The target is a bacterial thioredoxin domain-containing protein, possibly a single domain of it. Its site is built largely from loops, along with a strand and part of a helix, and it mixes hydrophobic side chains with charged ones.

Target sequence: MKYLILILIPLLSFSQQDVPEEYWITDSEFEKAINSNEAFGDDNTKPVVVEFWAKFNETNCFADWDKLEDVVYYRIDIAKAPIAKKKYRVRMAPTLIVFKDGVKEVVFKAGLDLLLPADLNEIQESINEINNASKF

Starting minibinder, 75 residues: GLADLDEFEVYEIIMEAVRAFKNNPDAAERFLSEFIKNVKEAMEEAGVDDEDSEEQIRLARMLAKYQIRKLRENQ

Co-folded model of the target and the binder:
């Protein structure tokens, strides 16, 4: 019993930083992904959050990706995404960009401290504001 | 070569140096100042001297300066 708890702690730590394979997109998939047609049951589409991720700062990635609501979430490896990186001028990771119908609406970019400047609640609030605006 | 490094590979080397020299910020500063200068010179020799390359070097210097300052504060 005691040793099972110790083994689980390291595994749980790694799983909080990783996302399942289906959430990873490639550079060639990027433009289709941000123009997702997933809807709320009418013509109103969900916004798309893309996390630009980099190996060098992976410990500071967005760990609450699975807690976001009313949004489509993807992660892209910036080392393998030269086209998206250049188009959206992404120069730091992690960087989260919220898109609505393929249009960049909000950016959350790690500073020189290598930390995202927003938590789950702040990011979710931005998503909610975008969803409320598109309903009206 | 140095001219072929992606900006995130440069950041990785910066953070490796910050970690390797965690107890010697002056050594970190000397190494990183020389490293970034060499990256810039290699890019110029390869003909890479556009606005994006200039901003890349500027950000690398800002990151190195910030991280070295944090090392000094933690001594």
């Amino acid at each position: 019993m005691k040793y099972l708890i110790l083994i689980l702690i390291p595994l749980l730590s790694f799983s909080q930083q990783d996302v399942p394979e289906e959430y990873w997109i490639t550079d060639s998939e990027f433009e289709k992904a941000i123009n997702s047609n997933e809807a709320f049951g009418d013509d109103n589409t969900k916004p798309v959050v893309v996390e630009f991720w980099a190996k060098f700062n992976e410990t500071n990635c967005f760990a609450d990706w699975d807690k976001l609501e009313d949004v489509v979430y993807y992660r892209i490896d910036i080392a393998k995404a030269p086209i998206a990186k250049k188009k959206y001028r992404v120069r730091m990771a992690p960087t989260l960009i919220v898109f609505k119908d393929g249009v960049k609406e909000v950016v959350f970019k790690a500073g020189l401290d290598l930390l995202l400047p927003a938590d789950l609640n702040e990011i979710q609030e931005s998503i909610n504001e975008i969803n409320n605006a598109s309903k009206f | 070569g140095l001219a072929d490094l992606d900006e995130f590979e440069v950041y990785e080397i910066i953070m490796e140096a910050v970690r390797a020299f965690k107890n010697n910020p002056d050594a970190a500063e000397r190494f990183l100042s020389e490293f970034i200068k060499n990256v810039k010179e290699a890019m110029e020799e390869a003909g890479v001297d556009d606005e994006d390359s200039e901003e890349q070097i500027r950000l690398a210097r800002m990151l190195a300066k910030y991280q070295i300052r944090k090392l000094r504060e933690n001594q």

All structures and outcomes here are computed predictions, not laboratory measurements.

The binder initially meets the site with helices 1 and 3. Helix 1 lies against target F56, K85 and the strand from R91 to A93, while helix 3 runs from target R91 to the loop formed by L112, D113 and L114. Each mutant is made from the best design so far, called the parent, and compared with it. Substitutions are always in the binder.

The first mutant, V48→A, shortens a loop residue that has no stable contact with the target. With this change, the binder is predicted to bind about as before. Alanine makes no contact either, which probably explains the indifference, and the parent keeps V48.

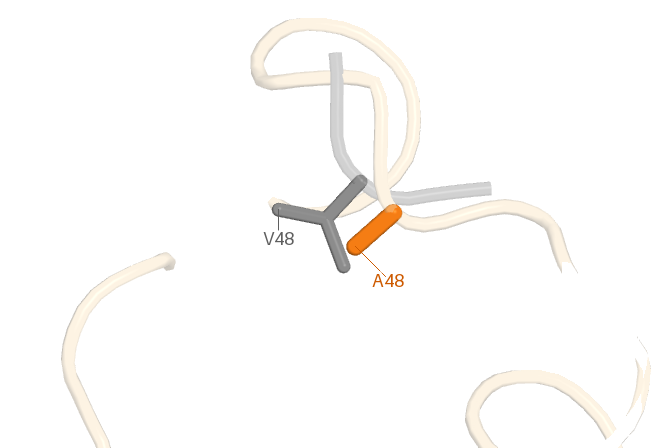
V48→A, with the old side chain in gray and the new one in orange; target residues, blue in close-ups, are too distant to appear here. Throughout, dashed lines are the polar contacts of just the one model drawn; the text counts only contacts that most of the models share.

Y66→K replaces a helix 3 tyrosine that rests against target L112 and D113. Here is what the substitution does: it sharply lowers predicted affinity. Lysine reaches the same residues, but binder F8 loses target A54 and binder M15 loses target F56. A flexible, charged chain is probably a poor replacement for a broad ring against leucine, even with an aspartate nearby.

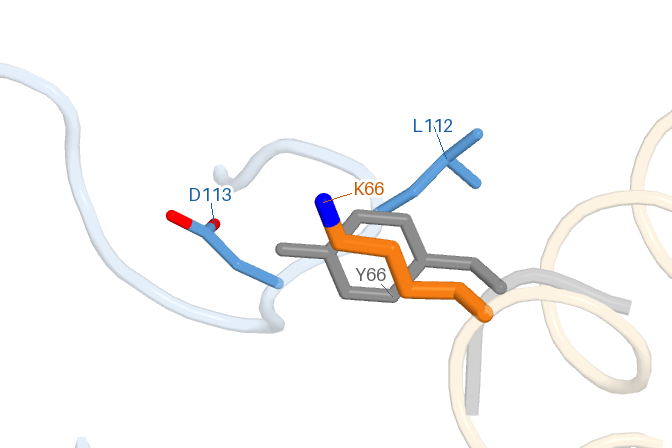
Y66→K beside target L112 and D113.

Y66→F removes only the hydroxyl from that same ring on target L112 and D113. This variant is expected to bind about as well as the parent. Phenylalanine keeps both contacts, though binder F8 again loses target A54. Set beside the lysine result, this suggests that the ring matters more than its hydroxyl. A tie leaves the parent unchanged.

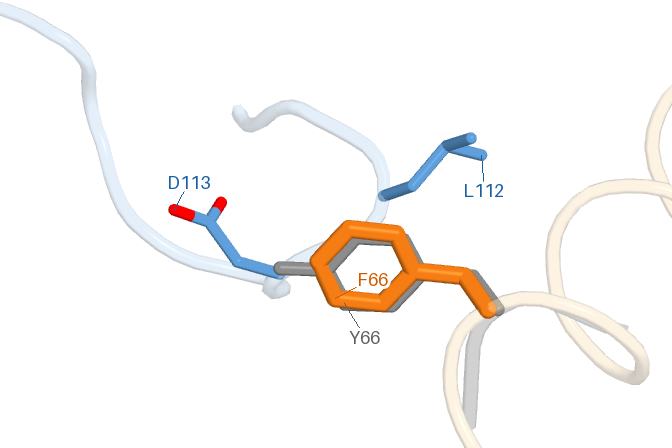
Y66→F beside target L112 and D113.

The next mutant pairs E7→I with Y11→T in helix 1. E7 forms a salt bridge with target K85, while Y11 lies against target F56 and M92 and hydrogen bonds to the backbone of R91. Should the binder carry both, its affinity is expected to rise, and this mutant becomes the parent.

I7 now leans on target R91, and T11 retains only the contact with F56. Elsewhere, binder F8 gains target V90 and binder L59 gains target M92, while binder F8, M15 and L63 lose target A54, F56 and L114, respectively. Removing the bulky tyrosine may let the helices settle differently against the strand, with isoleucine covering the hydrocarbon part of the arginine. Neither substitution can be credited alone.

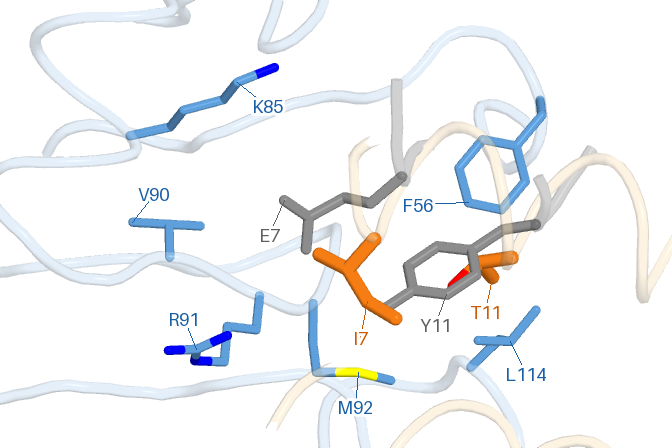
E7→I and Y11→T among target F56, K85, V90, R91, M92 and L114.

N38→Q lengthens an amide side chain in helix 2 that makes no lasting contact with the target. So modified, the binder is predicted to bind as readily as before. Glutamine also stays clear of the interface and is not carried forward.

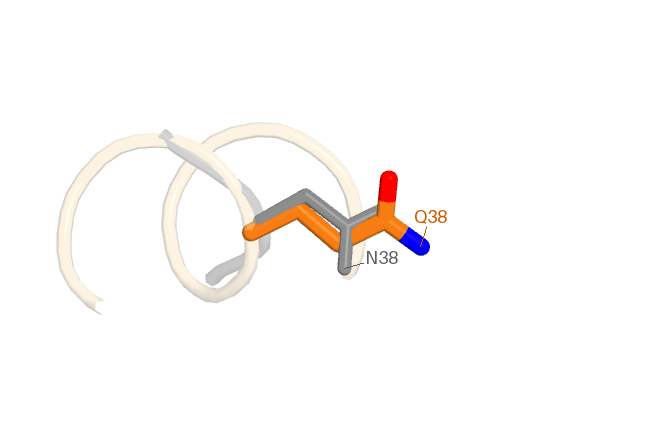
N38→Q, with no target residue near enough to be drawn.

Q56→A and Q67→R come together in helix 3. Q56 has no regular partner on the target, whereas Q67 hydrogen bonds to the backbone of target L112. What this pair does is lower the modelled affinity. A56 makes no contact, and R67 only grazes target L112 and D113. The missing hydrogen bond is a plausible cause, although the alanine's effect is not separated out.

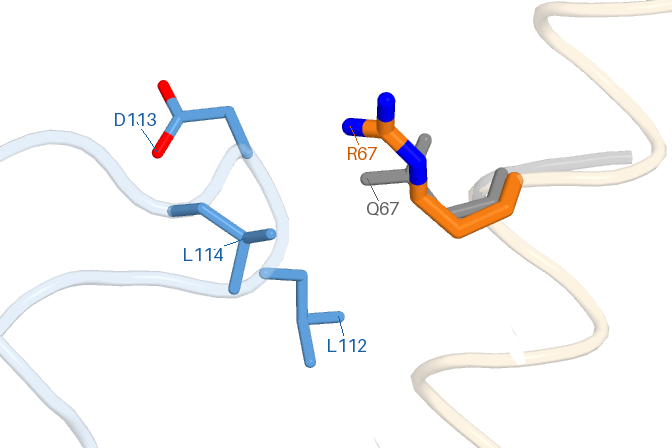
Q67→R near target L112, D113 and L114.

Q67→W puts a large aromatic group in place of the glutamine bonded to the backbone of target L112. The variant is predicted to bind more avidly than the parent. Tryptophan preserves the hydrogen bond and also rests against target D113. Its indole combines an NH donor with a broad, flat face, so it probably adds packing while doing the glutamine's job. W67 joins I7 and T11 in the parent.

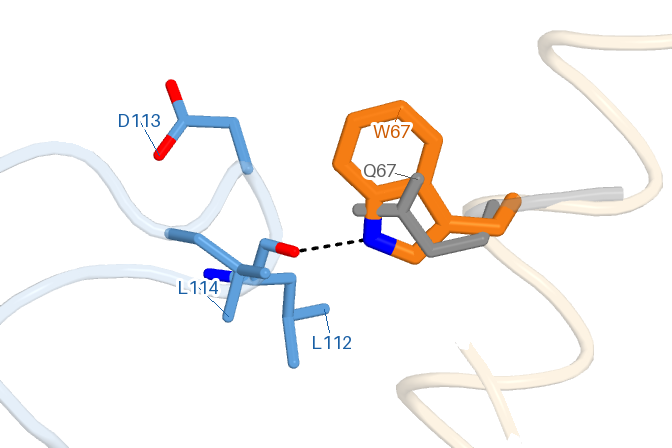
Q67→W near target L112, D113 and L114.

G1→S alters the binder's first residue, which has no persistent target contact. Should the binder carry it, predicted affinity holds steady. Serine finds no partner either, and the parent keeps glycine.

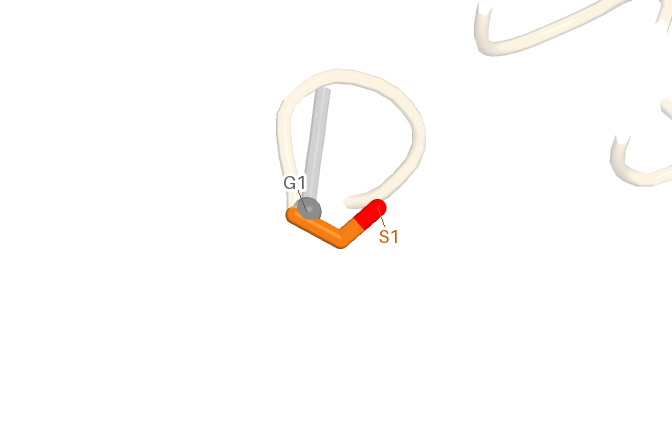
G1→S, with no target residue within drawing distance.

Y66→F returns, now next door to W67, with the tyrosine still lying on target L112 and D113. Bearing this substitution, the binder is computed to bind much as before. Both contacts survive, so the hydroxyl appears dispensable in this background too. Y66 stays.

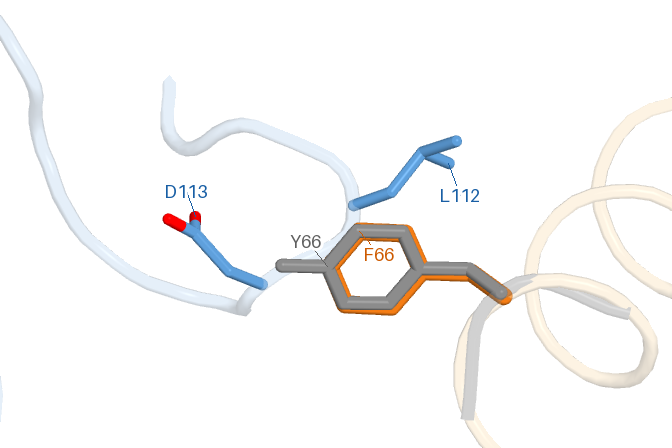
Y66→F with target L112 and D113.

E12→T and E55→W replace two glutamates. E12 in helix 1 touches target F56, and E55 in helix 3 lies along target R91, forming a salt bridge with it in the current parent. Their joint effect is to lower predicted affinity. T12 and W55 keep those neighbours, but the salt bridge disappears and binder F8 loses target F56, even as binder W67 gains target L114. Either loss could contribute, and the blame cannot be assigned to one substitution.

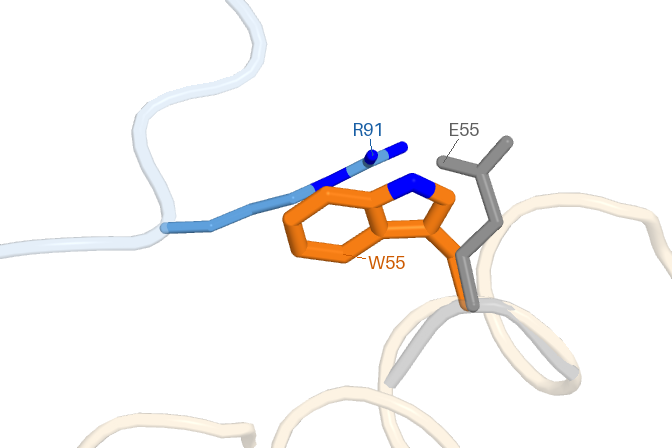
E55→W beside target R91, with the old binder laid onto the new pose.

I7→L and E55→I change two residues that both lie against target R91, with E55 also pairing with its charge. This variant is expected to bind less avidly than the parent. Both new side chains still touch the arginine, but the salt bridge is gone and binder L59 loses target M92. A hydrophobic residue at position 55 may suit arginine's charged tip poorly, though the altered branching at position 7 could also matter.

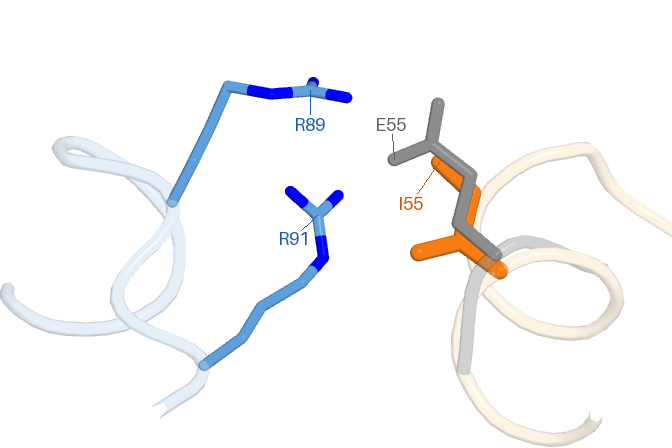
E55→I near target R89 and R91.

E55→Q, made alone, removes the charge that pairs with target R91 while preserving the side chain's shape. Should the binder carry it, affinity is expected to stay about level. Glutamine hydrogen bonds to R91, which suggests that a neutral polar partner can stand in for the salt bridge. The parent retains E55.

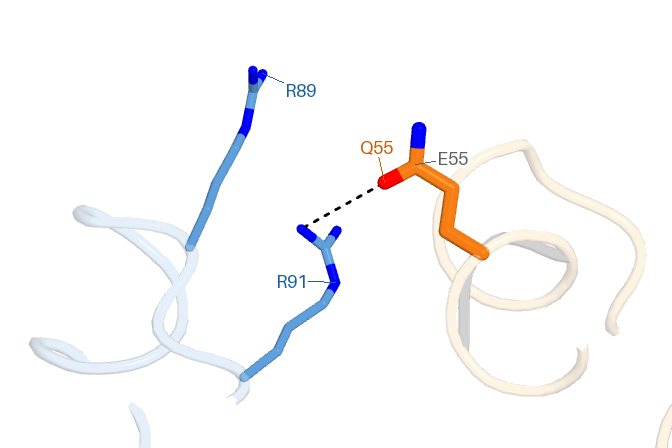
E55→Q near target R89 and R91.

E12→K reverses a charge beside target F56, and the accompanying M62→Q makes a helix 3 residue on target L112 more polar. Together they leave computed affinity essentially unchanged. Both contacts persist, perhaps because they rely on methylene groups that the old and new side chains share. Neither substitution is kept.

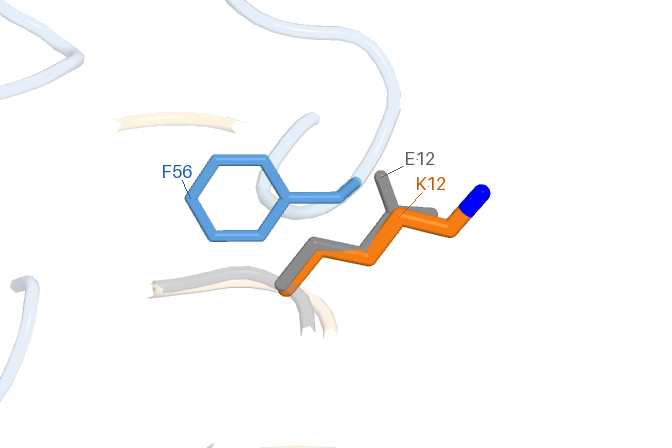
E12→K beside target F56.

Q56→M replaces a glutamine that, in this parent, just brushes target R91. The variant is predicted to bind about as well as the parent. Methionine makes no stable contact, so the position seems to contribute little to the interface, and Q56 remains.

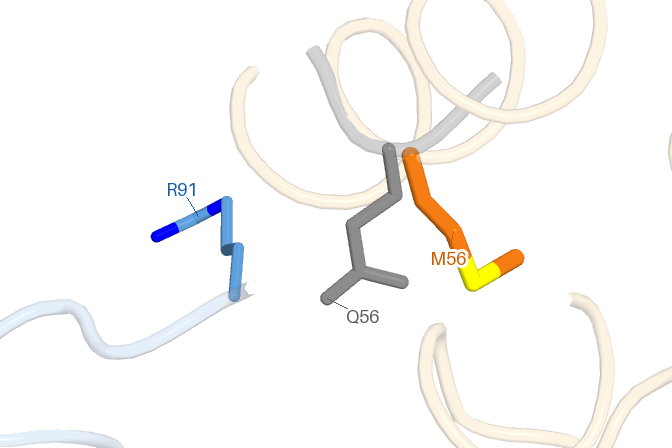
Q56→M near target R91.

L63→K puts a charge where a helix 3 leucine meets target L112. With this substitution, the binder is predicted to bind far less readily. Lysine touches target M92 instead, and binder W67 gains target L114. The likely cost is twofold: the packing between leucines is lost, and an amino group that prefers water is placed among hydrophobic side chains.

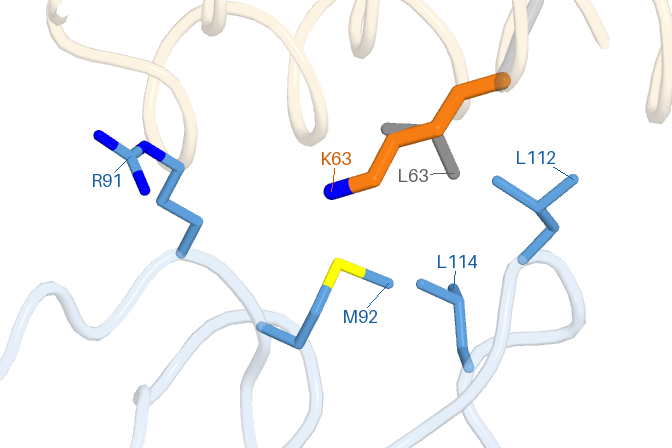
L63→K among target R91, M92, L112 and L114.

E55→D shortens the acidic side chain that lies along target R91 and pairs with its charge. Here is what that does: it keeps predicted affinity about the same. Aspartate maintains both interactions and adds a salt bridge to target R89. The extra bridge brings no evident gain, possibly because water competes well for these charges, and the parent is unchanged.

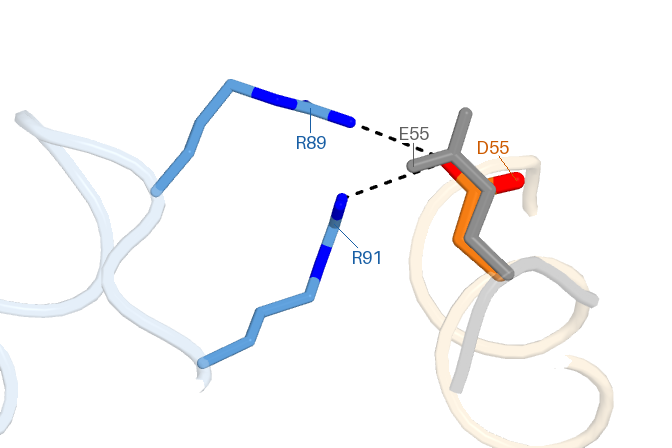
E55→D near target R89 and R91.

Another mutant combines F8→V with E55→D. F8, in helix 1, nestles among target F56, I78, K85, V90, R91, M92 and A93, while E55 pairs with target R91. Should the binder carry both substitutions, its affinity is expected to fall. V8 reaches only I78 and R91, D55 keeps the bridge to R91, and binder W67 gains target L114. Since aspartate alone is tolerated, the likelier cause is that valine cannot fill the space left by the ring.

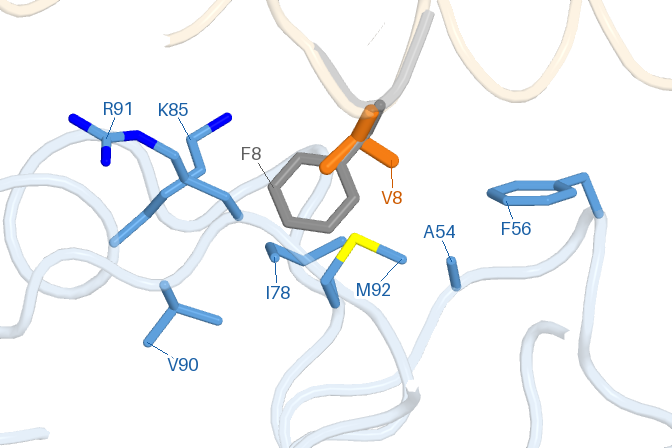
F8→V among target A54, F56, I78, K85, V90, R91 and M92.

F8→L places a larger aliphatic side chain than valine in that same pocket between target F56, I78, K85 and the strand. This variant is predicted to bind less avidly than the parent. Leucine touches target I78, R91 and M92 but misses F56, K85, V90 and A93. Hydrophobicity alone seems insufficient here, and the ring's size and flat shape probably matter.

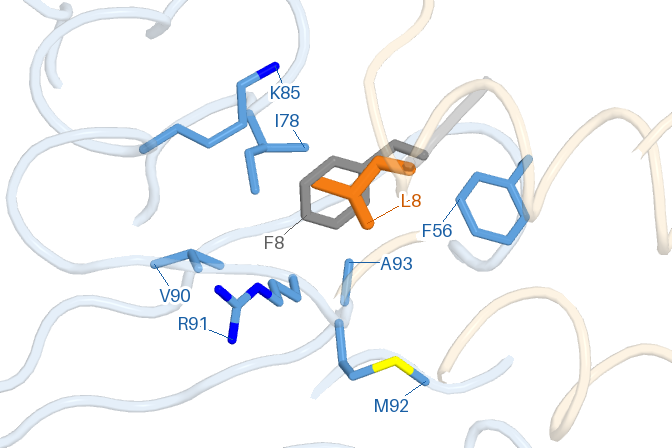
F8→L among target F56, I78, K85, V90, R91, M92 and A93.

L71→I changes the branching of a helix 3 residue with no sustained target contact. Carrying it, the binder is modelled to bind as before. Isoleucine likewise stays off the target and is not retained.

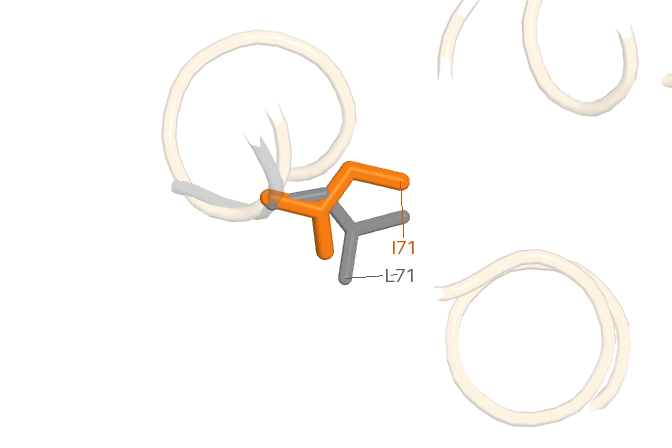
L71→I, with no target residue close enough to show.

The best design overall carries E7→I, Y11→T and Q67→W. It is predicted to bind far better than the starting design, and its interface is modelled with confidence.

Final sequence: GLADLDIFEVTEIIMEAVRAFKNNPDAAERFLSEFIKNVKEAMEEAGVDDEDSEEQIRLARMLAKYWIRKLRENQ

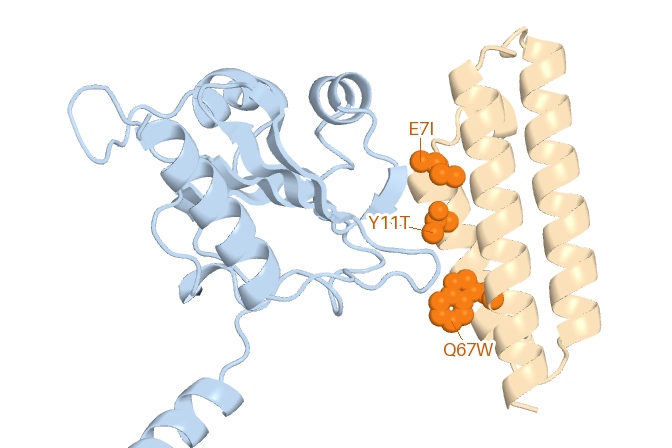
The whole final complex, with the target in pale blue, the binder in pale orange and the side chains that differ from the start as orange spheres.

Against this target, the predictions favor a phenylalanine at binder position 8, filling the pocket bordered by target F56, I78, K85 and V90 through A93. Nearby, they favor isoleucine at 7 and threonine at 11 as a pair, resting on target R91 and F56. At the target's L112 loop, they favor a hydrophobic residue at binder position 63, an aromatic ring at 66, and a tryptophan at 67 that both hydrogen bonds to the backbone and lies against target D113.

Target R91 appears best served by an acid or amide at binder position 55, where glutamate, aspartate and glutamine fare alike. Binder D6 and D52 form salt bridges with target K85 and R91, and binder M15 and L59 add packing, though these positions remain untested. The changes to avoid, by these predictions, are lysine at 63 or 66 above all, followed by smaller aliphatic residues at 8. Hydrophobic residues at 55 and arginine at 67 also look unfavorable, with less certainty because each appears only alongside another substitution.